# Designing a minibinder for an Actinomycetota GP-PDE domain-containing protein

The target, a GP-PDE domain-containing protein from Actinomycetota: MQQRLPSLFEEPILFAHRGASAHARENTLNAFSLAQKLGATGVESDIWITADRQIVLDHDGLVRVGLRKKPISTLNRNQLPSHIPTLDELLTHIGSETPISVDVKDVGAFEQLNKYQLNKAIVWLCHPSMETLVRQRPLLPDYRLVNSVRLAKIKEGPERRAASLSQYGIDALNMHITDWNGGLVALVHRFGLAAFGWDLQHPPVIVDGLRMGLDAIFSDWVDRMVDARQTL

The starting minibinder: MRRRTEAEREALKRALERKYPAVFARARRRLRRAARRGDVPTMDTYRDLRRIFEPVEDRLSEEEFNELYEVLIPEF

Backbone model:
Amino acid sequence: MQQRLPSLFEEPILFAHRGASAHARENTLNAFSLAQKLGATGVESDIWITADRQIVLDHDGLVRVGLRKKPISTLNRNQLPSHIPTLDELLTHIGSETPISVDVKDVGAFEQLNKYQLNKAIVWLCHPSMETLVRQRPLLPDYRLVNSVRLAKIKEGPERRAASLSQYGIDALNMHITDWNGGLVALVHRFGLAAFGWDLQHPPVIVDGLRMGLDAIFSDWVDRMVDARQTL
Amino acid sequence: MRRRTEAEREALKRALERKYPAVFARARRRLRRAARRGDVPTMDTYRDLRRIFEPVEDRLSEEEFNELYEVLIPEF
């Protein structure tokens, strides 16, 4: 096969996972800048909410304060280490036309996201609970919503999950790369859903993920994603 | 930056092999079979290694598995 199977998008999105995290400290403005320089077509991060209601970027949501780790939710923004950016700082840094995917780690962040003035149609909000996303759909009508789940955790099977997601206006299904094959991508596309794959770190895996028609991929290795895309 | 050096990744591989020798024997057998067919590295071998390491996956982060993969594959 000389070309990949078609995605639903004109071009698949190459999301830099926590920025160019293979090359720079994850979830920092430097990692996001490097991702853009290396050719990523989107950036990905994880969001939490502080005690004073600022959305910030961090994977674990815990920061060391003295000898103890404390939840970000118990701290004001100004108590966080300086490397942890706010979502506002990210948006200013990368510009208004770059797709963003965020794992919403704290459901309290959904309410604050409604206050943001940005191109919401290219902002993808990921969450493991379909029920939570269904509740948020009418409250966040302009954002893209993504169900991030492992295939083995979908008890009703992927076809019924895709039908439900489509029925409730959720925009994409996101699963680990080993959960996908071309047939399953095609199934998800038949319901009008985008198919996202994560944890693509090695060139043959990235090439195969793009070949099977994934609409977006996530990698720590932006250079590897760009190289793989260019071969197809 | 928490990326392991090549020496540190090799040490991770040796430590895991000492603790889980049957899993590594199975993984190496699968890789030898694939290498005879010219199928290393491929997505199929990646998937198979993920399955072979499933019994110990609670002991490996996604990052650690991918680091292990990068030092194990070149043996073939």

Nothing here has been measured: the structures and the effects on binding all come from computer prediction.

## The binder's N-terminal loop and helix 3

What do the binder swaps R3Y and M43F do together? Computed binding goes down sharply. R3 forms a salt bridge with target D220, while M43, in helix 3, lies against target I177, T178, V205 and D208. Tyrosine cannot keep the charge pair and phenylalanine may be too rigid, but the variant has no reliable pose to tell these possibilities apart.

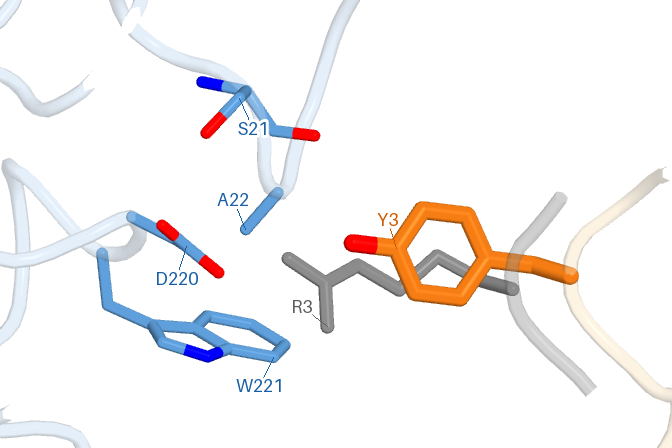
R3Y near target A22, D220 and W221, laid onto the parent's pose, with the old side chain gray, the new one orange and target residues blue. In every panel, a dashed line is a polar contact in that particular model; the text goes by what most predictions agree on, which may be fewer bonds.

How does a variant with M1V, M43Y, Y46F and Y69H compare? It ranks far worse, and its placement is uncertain. M1 only grazes the target, whereas Y46 rests on target T178, H202 and V205, and Y69, in helix 4, also meets H202. Changing these rings along with M43 may disturb a closely fitted surface.

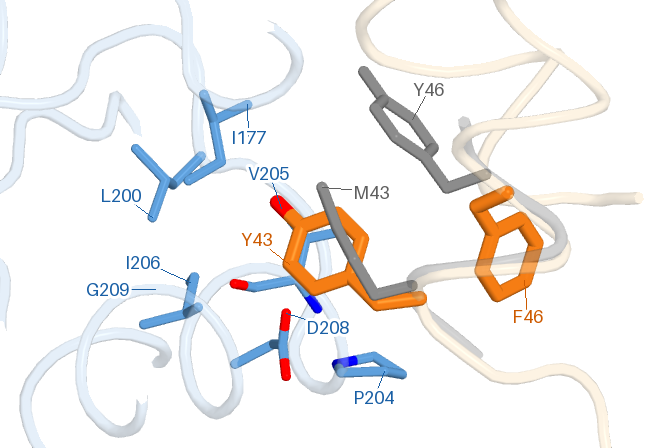
M43Y and Y46F laid onto the parent's pose, near target I177, V205 and D208.

What happens with M43H and Y46H? The variant is predicted to bind much more weakly, with no dependable pose. Both original side chains cover target V205 and T178, and the more polar histidines may suit this partly hydrophobic patch poorly.

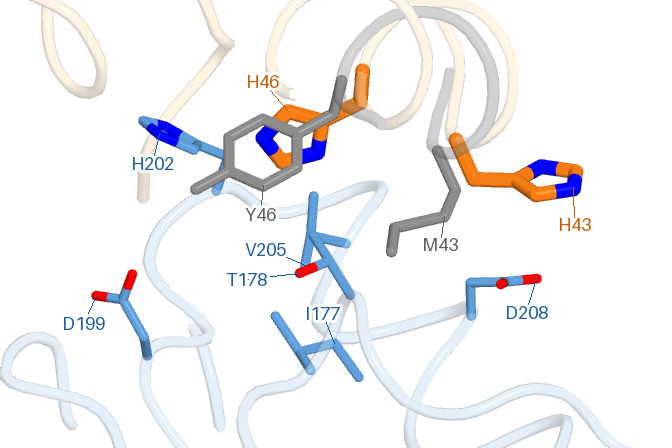
M43H and Y46H laid onto the parent's pose, near target T178, H202 and V205.

## Helices 3 and 4 along the target surface

What is the effect of P41M, R47M, N66Q and Y69K? They are predicted to impair binding severely. In the parent sequence, P41 touches target P204, R47 hydrogen-bonds to the backbone of target W180, and N66 bonds to target D199 and H202. Methionine cannot replace arginine's bond, glutamine moves the amide outward, and lysine removes a ring from target H202. The model cannot place the variant with confidence, so any of these could matter.

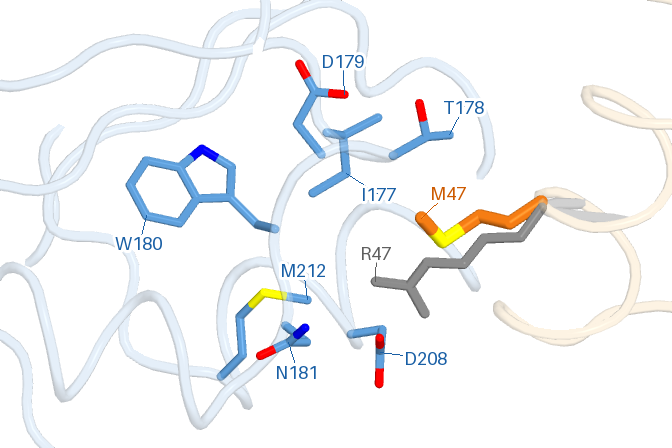
R47M laid onto the parent's pose, near target T178 and W180.

How does R3Y fare alongside R50Y? Computed binding drops steeply, and no clear pose emerges. R50, in helix 3, hydrogen-bonds to target H176 and pairs with D199, though it also sits near the like-charged target R150. The swaps remove salt bridges to both target D199 and D220, which may be too costly in this sequence.

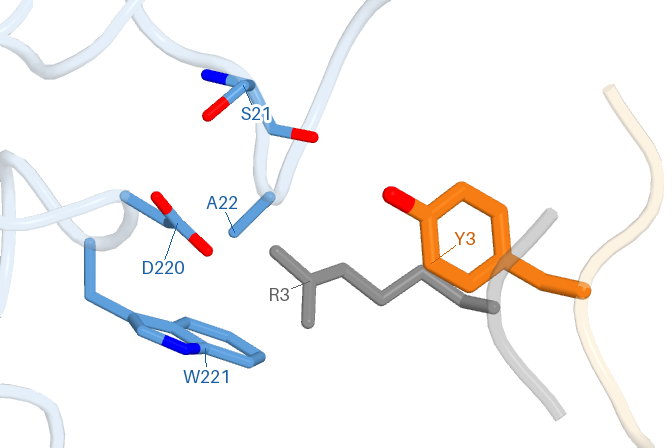
R3Y laid onto the parent's pose, near target A22, D220 and W221.

What follows from P41G, Y46I, R47L and E62N? This variant ranks far worse and has no trustworthy pose. Helix 3 loses Y46's ring and the group with which R47 binds the target backbone, and neither aliphatic replacement can stand in for them. The other swaps shorten side chains that touch target P204, W198 and D199, so the cause remains open.

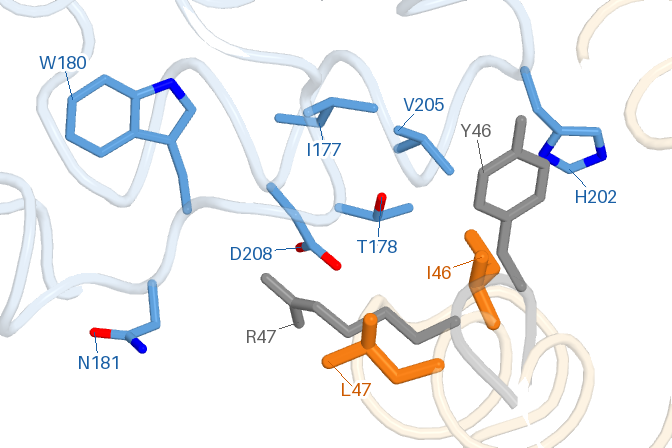
Y46I and R47L near target T178, W180, H202 and V205.

And Y46W with E62L? Much weaker binding is predicted, again without a settled pose. Tryptophan may be too broad for Y46's place among target T178, H202 and V205. Leucine, in helix 4, could suit target W198 but offers nothing polar to the neighboring D199.

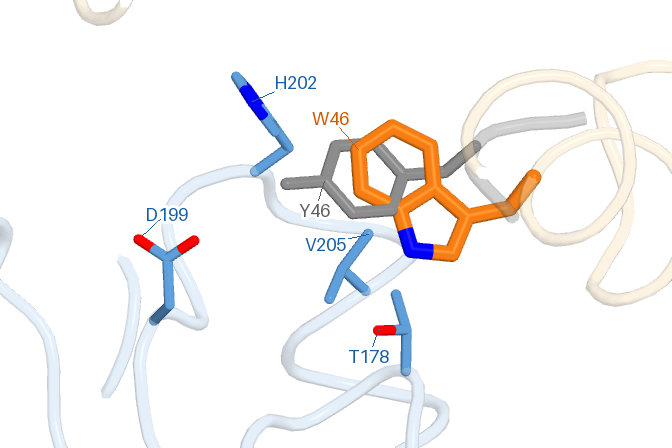
Y46W laid onto the parent's pose, near target T178, H202 and V205.

What do T42F, M43H, E62L and Y69S do? Computed binding falls a long way, and the binder's position is unresolved. T42 only brushes target P204, so phenylalanine adds bulk at the rim. Perhaps more telling, histidine replaces M43's flexible hydrophobic chain, and serine is too small to cover target H202 as Y69 does.

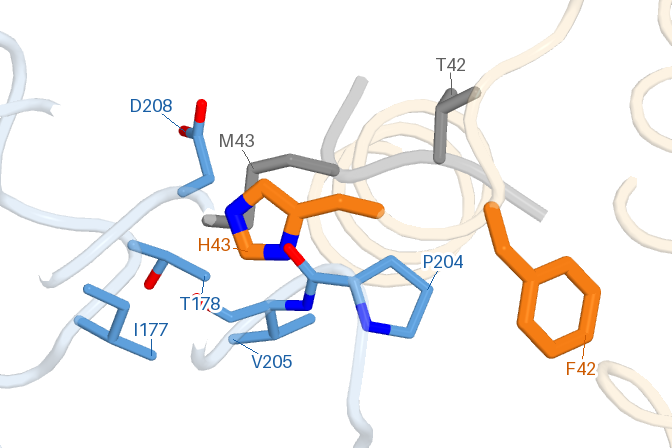
M43H and T42F laid onto the parent's pose, near target P204, V205 and D208.

## The binder's N-terminus and the rim of helix 4

What comes of pairing R3Y with E62N? The variant is predicted to bind more tightly and becomes the parent sequence. Y3 gives up the salt bridge to target D220, but lies against target W221 and makes a backbone-to-backbone hydrogen bond with A22. Binder M1 now contacts target H202, D220 and W221. Meanwhile, N62 only skims the target, M43 slips off target I177 and T178, and N66 loses its packing against target H202.

Aromatic packing and one less negative charge beside target D199 are both plausible benefits. Each swap has already appeared in variants that rank far worse, so the accompanying swaps evidently matter.

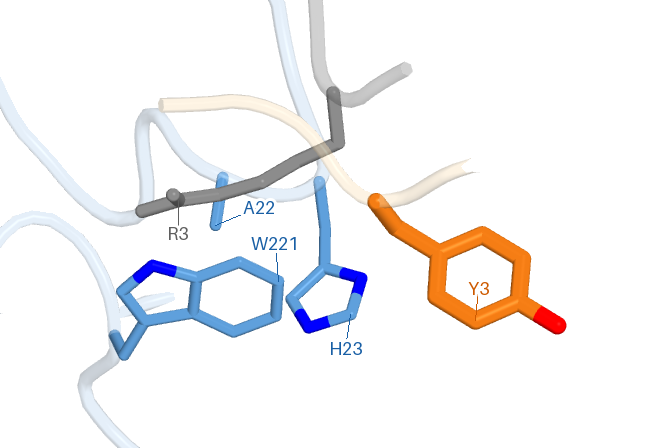
R3Y near target A22, H23 and W221, with the old binder laid onto the new pose.

How do M1F, Y3H, R47Q and E70Q affect this parent sequence? They are predicted to impair binding greatly, and the pose changes. F1 moves to target A22 and H23, while H3 makes no lasting contact. Q47 bonds to the backbone of target T178 instead of W180. Neutral Q70 loses E70's hydrogen bond to target H202 and salt bridge to R224, so several anchors disappear together.

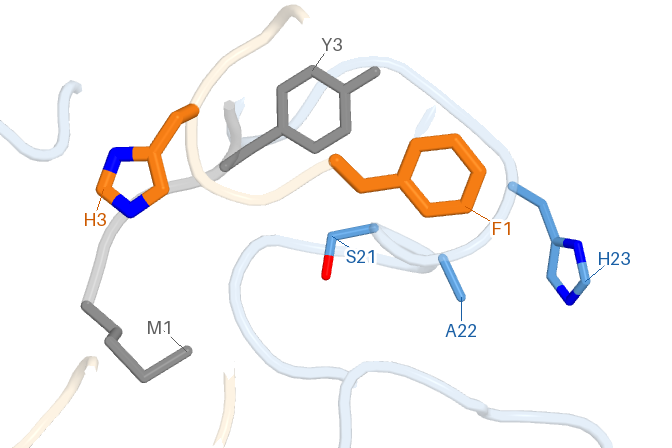
M1F and Y3H near target S21, A22 and H23, with the old binder laid onto the new pose.

What about M1L, R2P, M43F and Y46Q? The variant ranks far worse, with no convincing pose. M1 rests on target H202 and W221, and proline could constrain the loop next to it, although R2 itself makes little contact. In helix 3, both side chains covering target V205 change, one becoming rigid and the other polar.

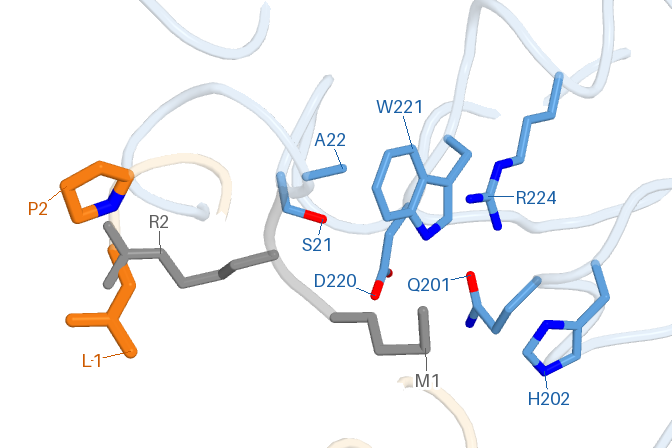
M1L and R2P laid onto the parent's pose, near target H202, D220 and W221.

What is the result of Y3K, R47Q, Y69F and E70K? Computed binding goes down markedly, and the binder sits differently. K3 leaves target W221 for R25, Q47 again trades the target's W180 backbone for that of T178, and F69 moves from target H202 to H176 and T178. K70 pairs with target D220 instead of R224, but this new salt bridge apparently does not offset the losses.

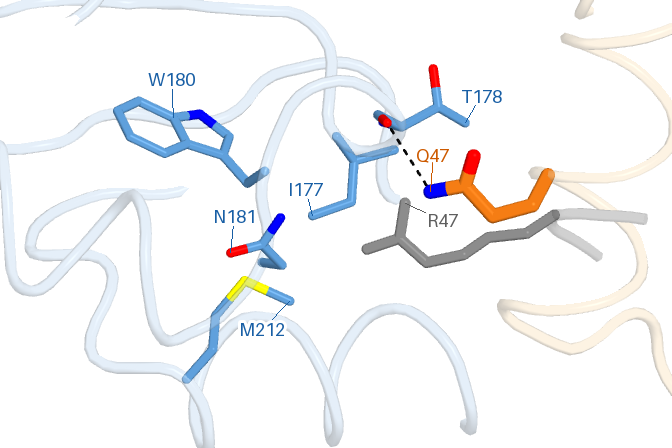
R47Q near target T178 and W180.

## The surface around target H176 and H202

How does the combination P41G, R50Y, E63Q and P74A fare? It is predicted to improve binding, and all four swaps carry into the new parent sequence. Y50 gives up the salt bridge to target D199 but replaces repulsion from target R150 with a hydrogen bond, and its ring lies against target H176 and T178. Y3 gains contacts with target A22 and D220, including a hydrogen bond to the latter, as M1 lets go.

Position 41 only grazes target P204 before and after, and positions 63 and 74 make no stable contact. R50Y is therefore the likeliest contributor, although it is not isolated. The earlier variant with only R3Y and R50Y ranks far worse, a contrast the contacts do not explain.

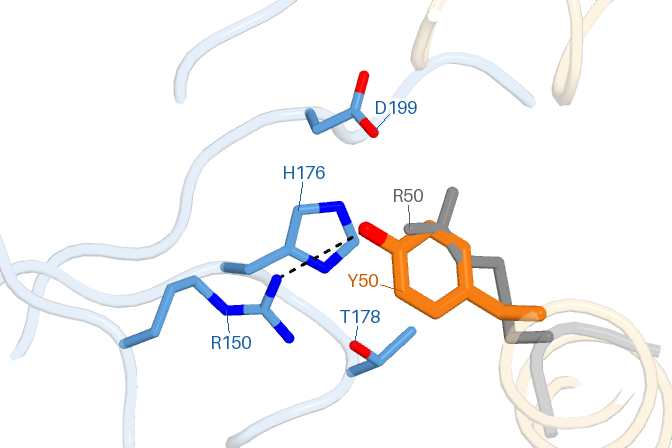
R50Y near target R150, H176, T178 and D199.

What happens with Y3R, R47Q, E54D and Y69E? Binding is predicted to be much weaker, and the pose becomes unreliable. The swaps remove Y3's ring from target W221 and Y69's from H202, and shorten R47, which now bonds to the backbones of both target T178 and W180. E54 has no steady contact, making its conservative swap a less likely cause.

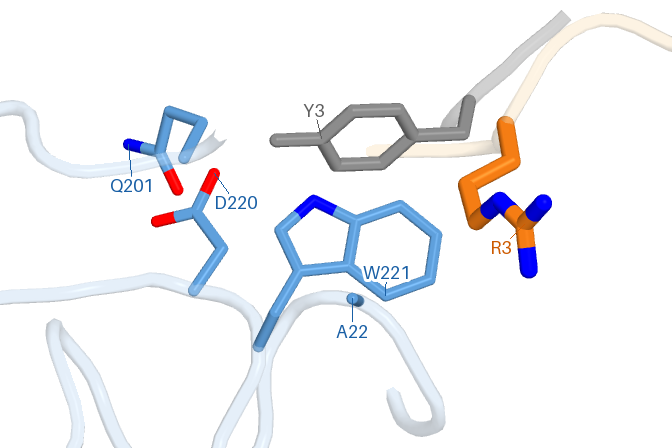
Y3R near target A22, D220 and W221.

Where do E54P and E70F leave the design? It ranks far worse and cannot be placed with confidence. Proline may distort helix 3 even from a position off the interface. Phenylalanine can keep neither E70's hydrogen bond to target H202 nor its salt bridge to R224.

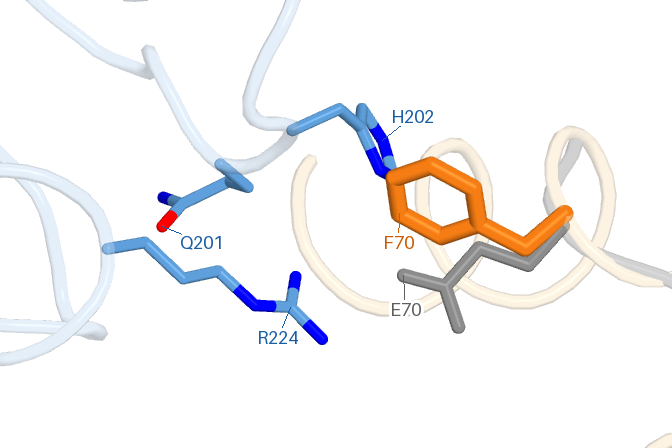
E70F laid onto the parent's pose, near target Q201, H202 and R224.

What do R37G, Y46R, R47L and N62D change? Computed binding goes down heavily, leaving no credible pose. R46 brings a charge toward target V205, L47 cannot make R47's bonds to the target backbone, and D62 puts an acid beside target D199. R37 has no lasting target contact, though glycine could loosen helix 2.

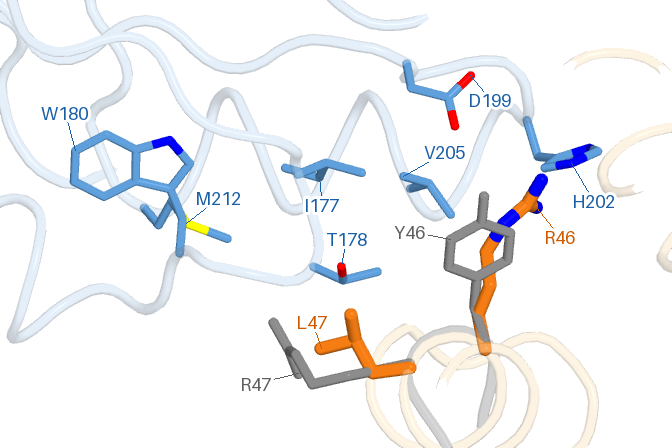
Y46R and R47L laid onto the parent's pose, near target T178, W180 and V205.

## What this target wants from a binder

The best design carries R3Y, P41G, R50Y, E62N, E63Q and P74A. It ranks far better than the start, and its interface is predicted with confidence.

Its sequence: MRYRTEAEREALKRALERKYPAVFARARRRLRRAARRGDVGTMDTYRDLYRIFEPVEDRLSNQEFNELYEVLIAEF

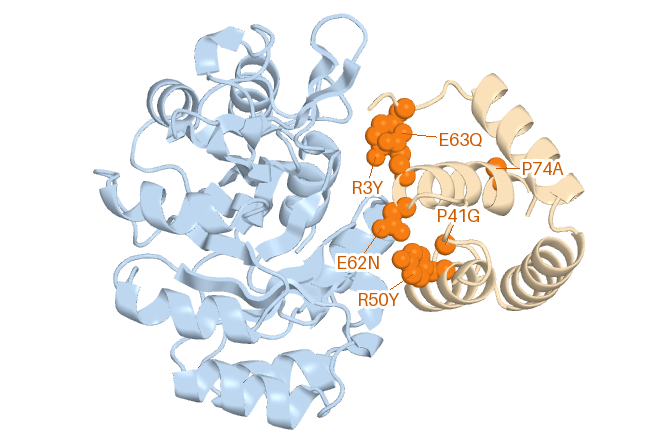
The final complex, with the target pale blue, the binder pale orange and side chains that differ from the start as orange spheres.

On helix 3, the predictions favor a flexible hydrophobic M43 against target I177, V205 and D208, and an aromatic Y46 over target T178, H202 and V205. They also favor a long hydrogen-bond donor, R47, reaching the target backbone at T178 and W180. On helix 4, binder N66, Y69 and E70 surround target H202 with an amide, a ring and an acid, with N66 also bonding to target D199 and E70 pairing with R224.

Tyrosines at binder positions 3 and 50 combine packing with hydrogen bonds, the first at target D220 and W221, the second around target R150 and H176. They are favored in a sequence that also has neutral N62 beside target D199.

The predictions argue against replacing M43, Y46, R47, Y69 or E70, since every variant that does so ranks far worse. Like charges facing target R150 or D199 also seem best avoided. No swap is tried alone, so these preferences are inferences from combinations.